# Designing a minibinder against a Ruminococcus spore coat protein

The target is a spore coat protein from Ruminococcus, or possibly one domain of it. Its binding site is formed by several helices and adjoining loops, and the binder is a three-helix miniprotein of 75 residues.

Target sequence: MAKDDIFTPNFQQKSKTLKLLFEKGVTDEKSLLSLSTMQILQIATNYQEAFIISELQVNSKANKLYSYLGGNTNEQQSEVS

Starting binder: SNAAASALMWAFLYAVPTLVDGAKENPGALEELRRVYRIVRRLAPKYLVRHVDNIFRNAERDIKELLEEAEAEAQ

Predicted complex (target, then binder):
């Protein structure tokens, strides 16, 4: 039950979603953060992509975008300026 | 500046997914990734270098796997 309830994207899935965002003209942090929920649903081709876009937004707003993409979540202090 | 660092990182984030997604059609993808990585790593401010390294490591692993798949499929 629990492991089927959790979608944890791998790097390839995150990369494909980033490429999709670039193809749709979302090419910087400002444009990423400005996407509405409706726009995310229009960009995403499946629920996995929609989830990844929302996670990109959340992590970008929290200054954790690069940690999210790098996969080293336990060392987040290095993102502080 | 923070804006310059962000622009550098987003250029890296543009190059990496392009190379990963196109790796099966580009036998030079790994060499290209390494070239981009060396440039971005040298230009990145110190507080971003770990992130550049981590993202590169993920991309390098994925591209290697995709190139091996492409070689198997081409027989």

All structures and outcomes here are computed predictions, untested by experiment. Each mutant is made from, and compared with, the current lead, initially the starting binder. Residues belong to the binder unless marked as the target's.

## Along helices 1 and 3

Problem: What do Y47A, R50N and A59F do together in helix 3?

Solution: The predicted effect is strongly negative, and no reliable complex forms in the model. Only A59 had steady contact, with the target's F11. Phenylalanine may crowd that spot, though the other substitutions could share the blame.

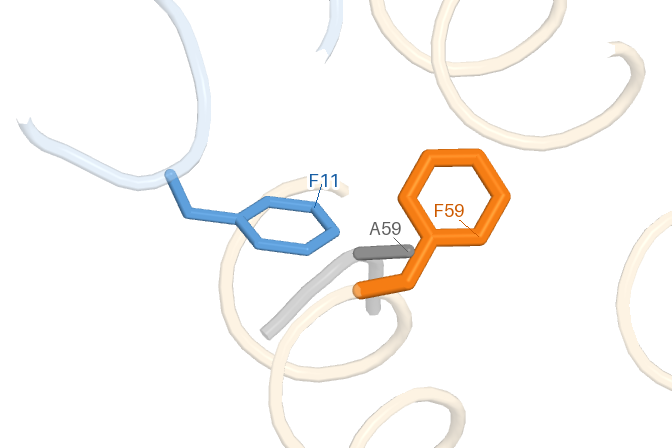
A59F beside the target's F11, with the old side chain gray, the new one orange and target residues blue. Here and below, any dashes link polar atoms that lie close in one sampled model; only those that persist from model to model count as bonds in the text.

Problem: How does V20I in helix 1 fare with K46E and Y47R in helix 3?

Solution: This mutant is expected to be a stronger binder and becomes the current lead. V20 lay against the target's S15, whereas the longer I20 reaches the target's F11, which A59 no longer packs against. Positions 46 and 47 make no lasting contact before or after. The new hydrophobic pairing is a plausible cause, but it is not tested alone.

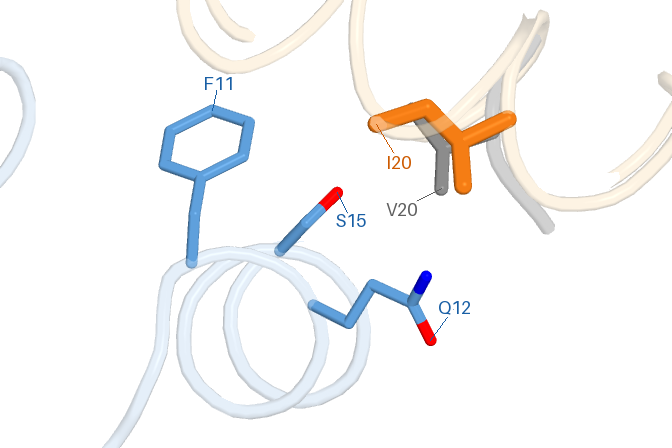
V20I near the target's F11, Q12 and S15.

Problem: What follows from I20L in helix 1 with L48I and R61K in helix 3?

Solution: Binding is predicted to be far weaker, with no dependable placement. I20 rested on the target's F11 and L48 on the target's Y66, while R61 had no regular partner. Exchanging leucine and isoleucine preserves size but moves a branch, which may spoil either fit.

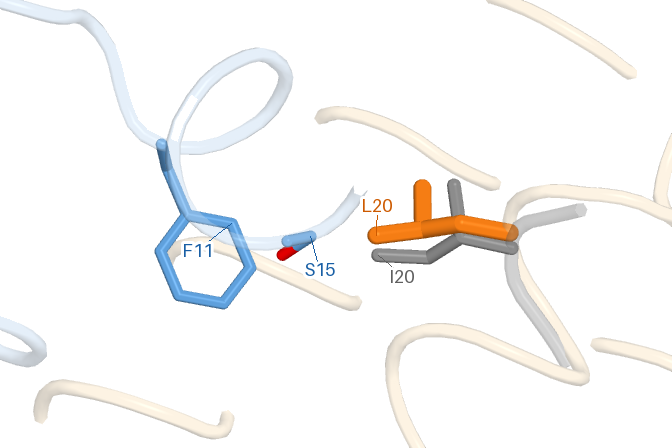
I20L beside the target's F11 and S15.

## The middle of helix 1 and outlying positions

Problem: What is the effect of W10R in helix 1?

Solution: The predicted effect is severely negative, leaving the binder's position uncertain. W10 nestled among the target's F22, T27, D28, E29, L32 and L65. Arginine might seem to suit the two acidic residues, but it probably cannot replace a broad ring against the hydrophobic ones.

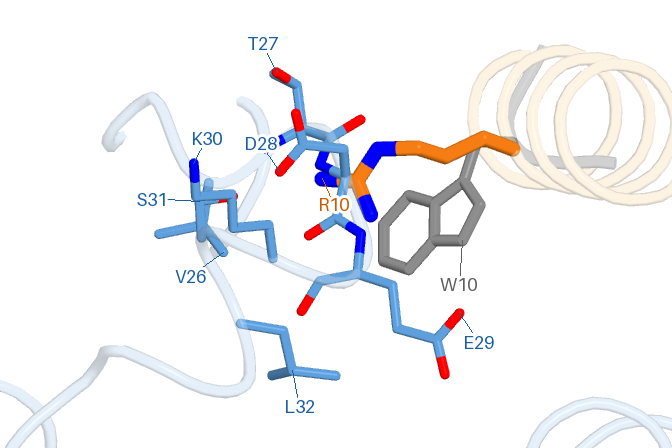
W10R, overlaid on the lead's pose, near the target's V26 through L32.

Problem: How does E31R in helix 2 compare?

Solution: Predicted binding is essentially unchanged, so the lead stays. Neither side chain holds a contact with the target, which likely explains why reversing the charge matters so little.

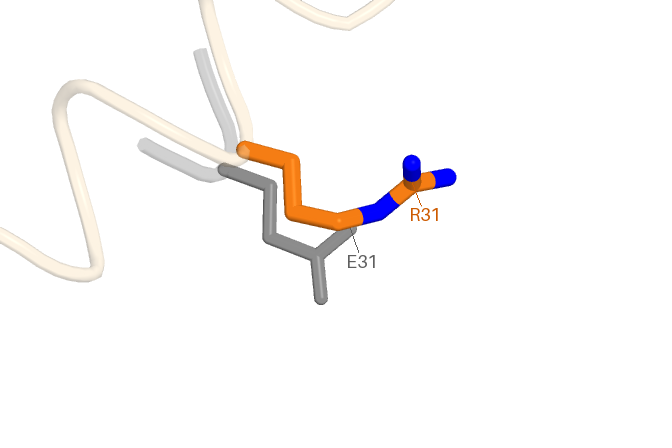
E31R, with no target residue close enough to draw.

Problem: What happens with L13Y in helix 1?

Solution: A much weaker binder is expected, and the model finds no convincing arrangement. L13 packed against the target's L69. Tyrosine's larger ring and polar hydroxyl are probably a poor fit for this hydrophobic space.

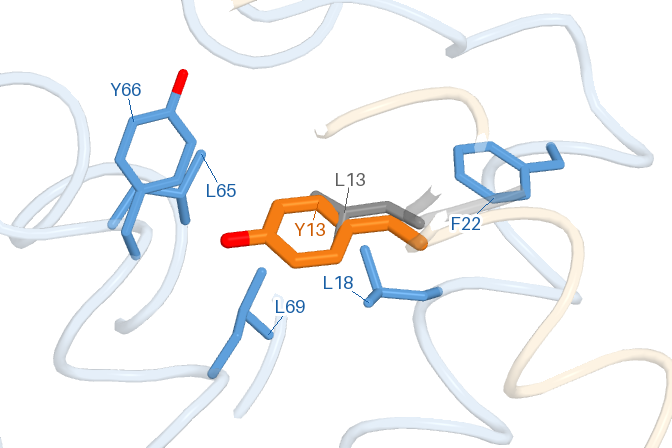
L13Y among the target's L18, F22, L65, Y66 and L69.

Problem: What comes of I39K in helix 2 with R50K and R61K in helix 3?

Solution: The predicted effect is heavily negative, with no trustworthy docking. None of the original residues consistently touched the target, so contacts do not explain this. A charge in place of I39 might disturb the binder's own fold.

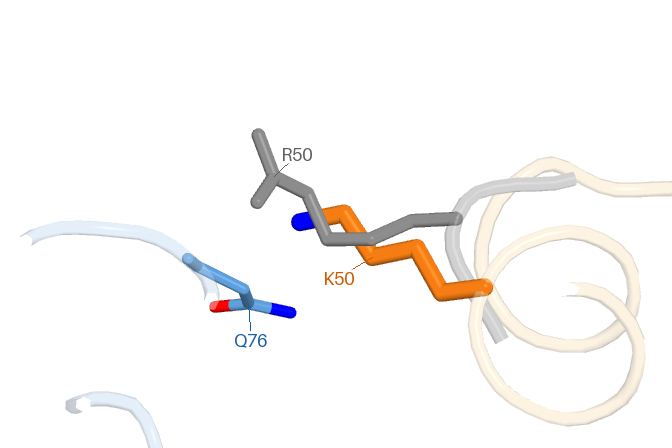
R50K, overlaid on the lead's pose, near the target's Q76.

## Around the target's Q12 and S15

Problem: How do M9E and I20Y in helix 1 combine with D62R in helix 3?

Solution: The mutant is expected to bind far more weakly and has no well-defined pose. M9 lay on the target's Y66 and I20 on the target's F11, while D62 only grazed the target's F11 and Q12. Added charge at position 9 or added bulk at the others could be responsible.

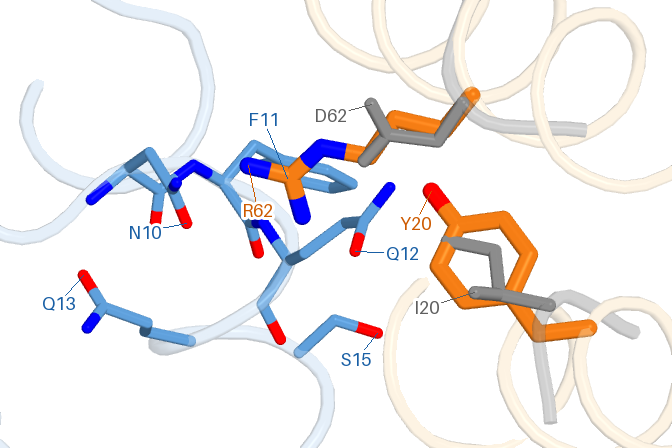
I20Y and D62R, overlaid on the lead's pose, near the target's N10 through Q13 and S15.

Problem: What do R57G, R61Q and D62F do in helix 3?

Solution: The predicted effect is negative. F62 packs on the target's Q12, which D62 only brushed, and A59 regains the target's F11. Positions 57 and 61 remain without steady partners. The added contacts do not account for the decline; glycine may loosen the helix.

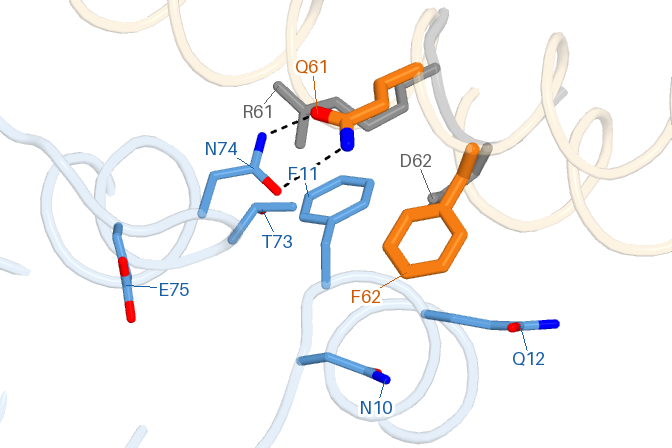
D62F and R61Q near the target's N10 through Q12 and T73 through E75.

Problem: What does P17T do in helix 1?

Solution: It is expected to make a much stronger binder, and this mutant takes over as the current lead. T17 keeps proline's contacts with the target's S15 and K19 and adds the target's L18. L13 now also reaches the target's F22, although D21 loses its salt bridge to the target's K19. Proline lacks the backbone NH that a helix uses for hydrogen bonding, so replacing it may let helix 1 settle better.

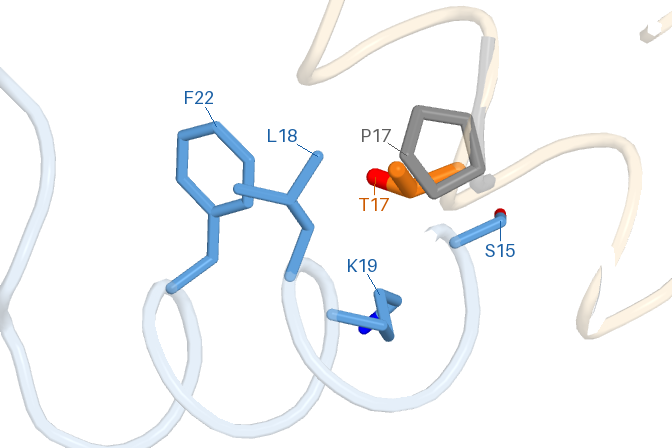
P17T beside the target's S15, L18, K19 and F22.

Problem: How does I20R in helix 1 fare?

Solution: A weaker binder is expected. Position 20 leaves the target's F11 for the target's Q12, and D62 loses its hydrogen bond to that glutamine's backbone. A59 picks up contact with the target's F11, but apparently cannot make up for the isoleucine.

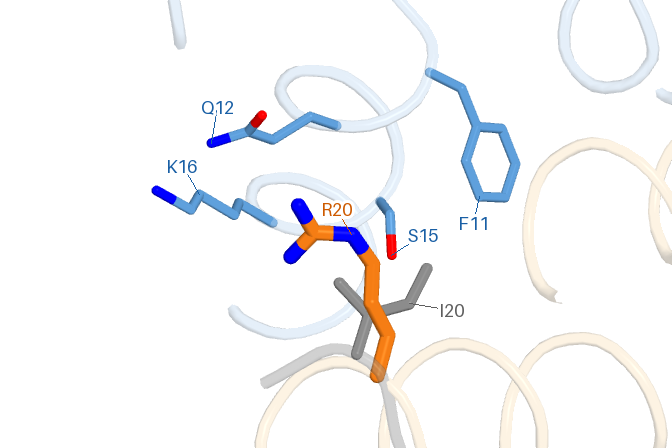
I20R near the target's F11, Q12, S15 and K16.

## Helix 3 and the margins of the interface

Problem: What results from R50Q, R57I and A59I in helix 3?

Solution: The predicted effect is strongly negative. Q50 settles on the target's T73, which R50 only skimmed, and position 57 loses a faint contact with the target's G70. I59 presses on the target's F11, which alanine merely brushed, while V16, I20 and I55 all lose that ring. This suggests that bulk at 59 displaces better partners, though the substitution is not isolated.

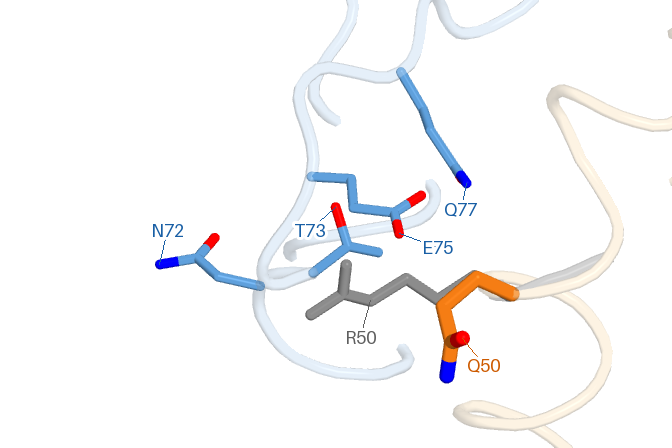
R50Q near the target's N72, T73, E75 and Q77.

Problem: What about D21E in helix 1 with L48Y and A59K in helix 3?

Solution: Expected binding falls sharply, and no credible complex emerges. D21 lay against the target's K19, L48 against the target's Y66, and A59 just within reach of the target's F11. All three grow, so crowding is possible at any of them.

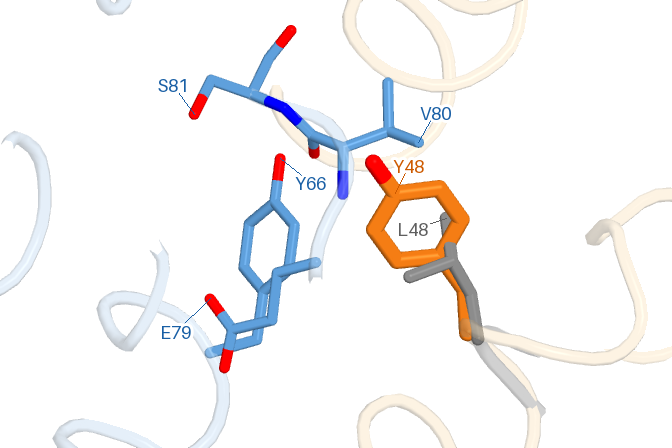
L48Y, overlaid on the lead's pose, near the target's Y66, E79, V80 and S81.

Problem: What does E31R in helix 2 do now that the lead carries T17?

Solution: The predicted effect is again neutral, and the substitution is not kept. Position 31 stays clear of the target with either charge.

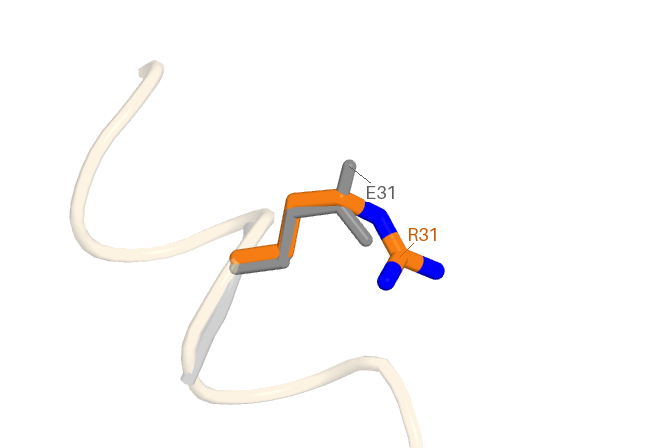
E31R, with no target residue within drawing distance.

Problem: How does N2V in the N-terminal loop fare with A59N and D62E in helix 3?

Solution: This mutant should be a far weaker binder by prediction, and it cannot be placed with confidence. N2 had no steady partner, A59 lightly touched the target's F11, and D62 hydrogen-bonded to the backbone of the target's Q12. The longer glutamate may miss that bond, or asparagine may sit poorly beside the ring.

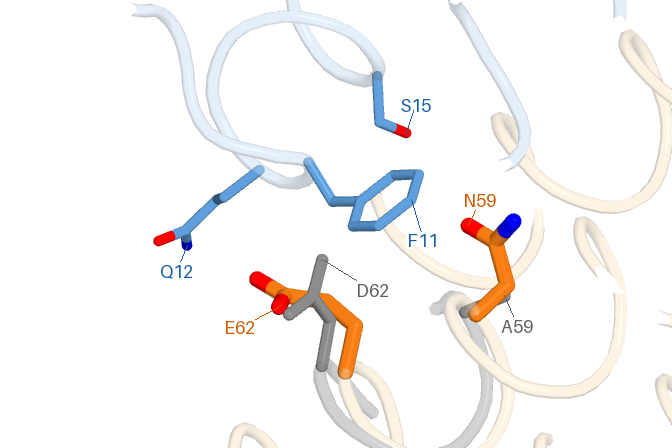
D62E and A59N near the target's F11, Q12 and S15.

Problem: What follows from A5T and S6D in helix 1 with D62N in helix 3?

Solution: Predicted binding holds about level, and the lead is retained. N62, similar in size to aspartate, still packs on and hydrogen-bonds to the target's Q12. S6 grazed the target's Y66, whereas D6 sits near the like-charged E29 of the target. Position 5 stays uninvolved, and A59 gains the target's F11 as I55 loses it. Small gains and losses may cancel.

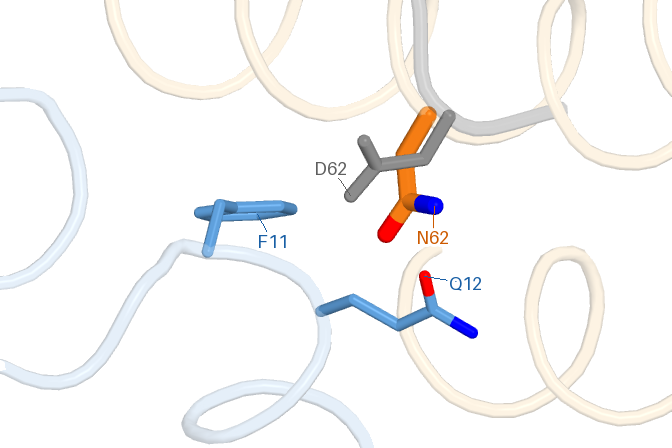
D62N beside the target's F11 and Q12.

Problem: What is the effect of K64E in helix 3?

Solution: No real change in binding is expected, so the lead stands. Neither lysine nor glutamate engages the target here.

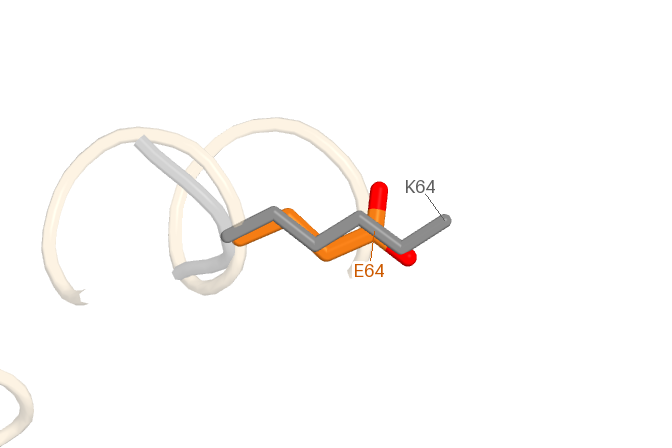
K64E, with no target residue near enough to show.

Problem: What do E32T in helix 2 and F56G and L67Q in helix 3 do together?

Solution: The predicted effect is positive, making this the current lead. None of these positions contacts the target steadily before or after, but the binder's L66 now packs against the target's Q12. Helix 3 may have shifted a little, though no single substitution can be credited.

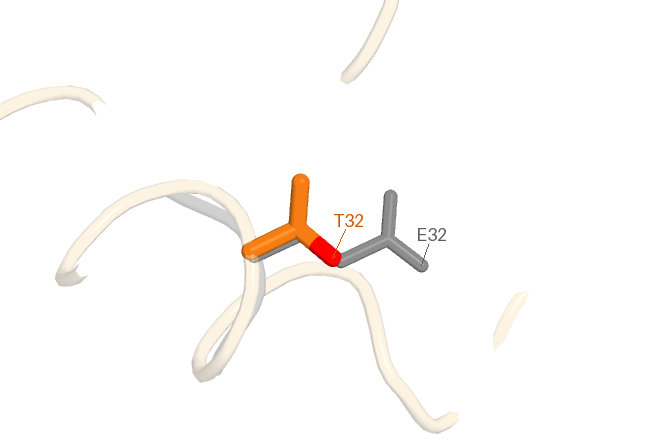
E32T, with no target residue close enough to draw.

Problem: How does D21Y in helix 1 combine with H51Y and D62L in helix 3?

Solution: The expectation is a much weaker binder. Y21 keeps the target's K19, adds the target's S15 and K16, and hydrogen-bonds to the target's backbone at Q12 and K16. Y51 retains the target's Y66 and S67 and adds the target's E79. L62 touches the target's F11 and Q12 but cannot make aspartate's hydrogen bond.

A59 gains the target's F11 while V16 loses it, and W10 and T18 lose the target's L18 and K19, respectively. The new contacts may come at the cost of helix 1's fit.

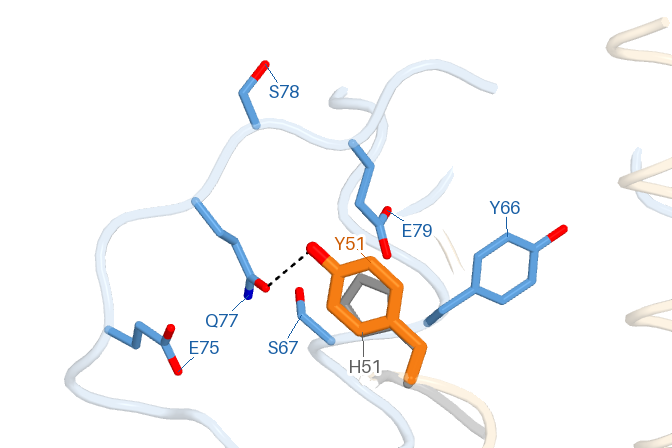
H51Y near the target's Y66, S67, E75 and Q77 through E79.

## The complete interface

The best design overall carries V20I, K46E, Y47R, P17T, E32T, F56G and L67Q. It is expected to be a much stronger binder than the start, and its interface is modelled with confidence.

Final binder: SNAAASALMWAFLYAVTTLIDGAKENPGALETLRRVYRIVRRLAPERLVRHVDNIGRNAERDIKELQEEAEAEAQ

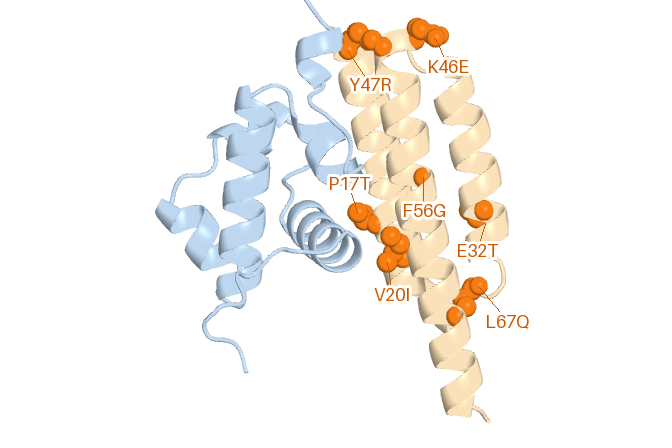
The final complex, with the target pale blue, the binder pale orange and side chains that differ from the start as orange spheres.

The predictions favor a closely fitted, mostly hydrophobic face on helices 1 and 3. In helix 1, they favor tryptophan over arginine at 10, in the pocket around the target's F22, L32 and L65. They prefer leucine to tyrosine at 13, against the target's F22 and L69, and threonine to proline at 17, beside the target's S15, L18 and K19.

V16, I20, I55 and N58 surround the target's F11, while M9, L48 and H51 cover the target's Y66. Isoleucine at 20 and a small residue at 59 appear to suit this packing. Polar residues supply hydrogen bonds: R50 to the target's S78, N58 to the backbone of the target's L69, and D62 to the backbone of the target's Q12. Asparagine also seems tolerated at 62.

The predictions disfavor arginine at 20 and, on evidence from combined substitutions only, larger residues at 59 and long or hydrophobic ones at 62. Charge reversals at 31 and 64 make little predicted difference, and extra contacts offer no predicted advantage when the existing packing is lost.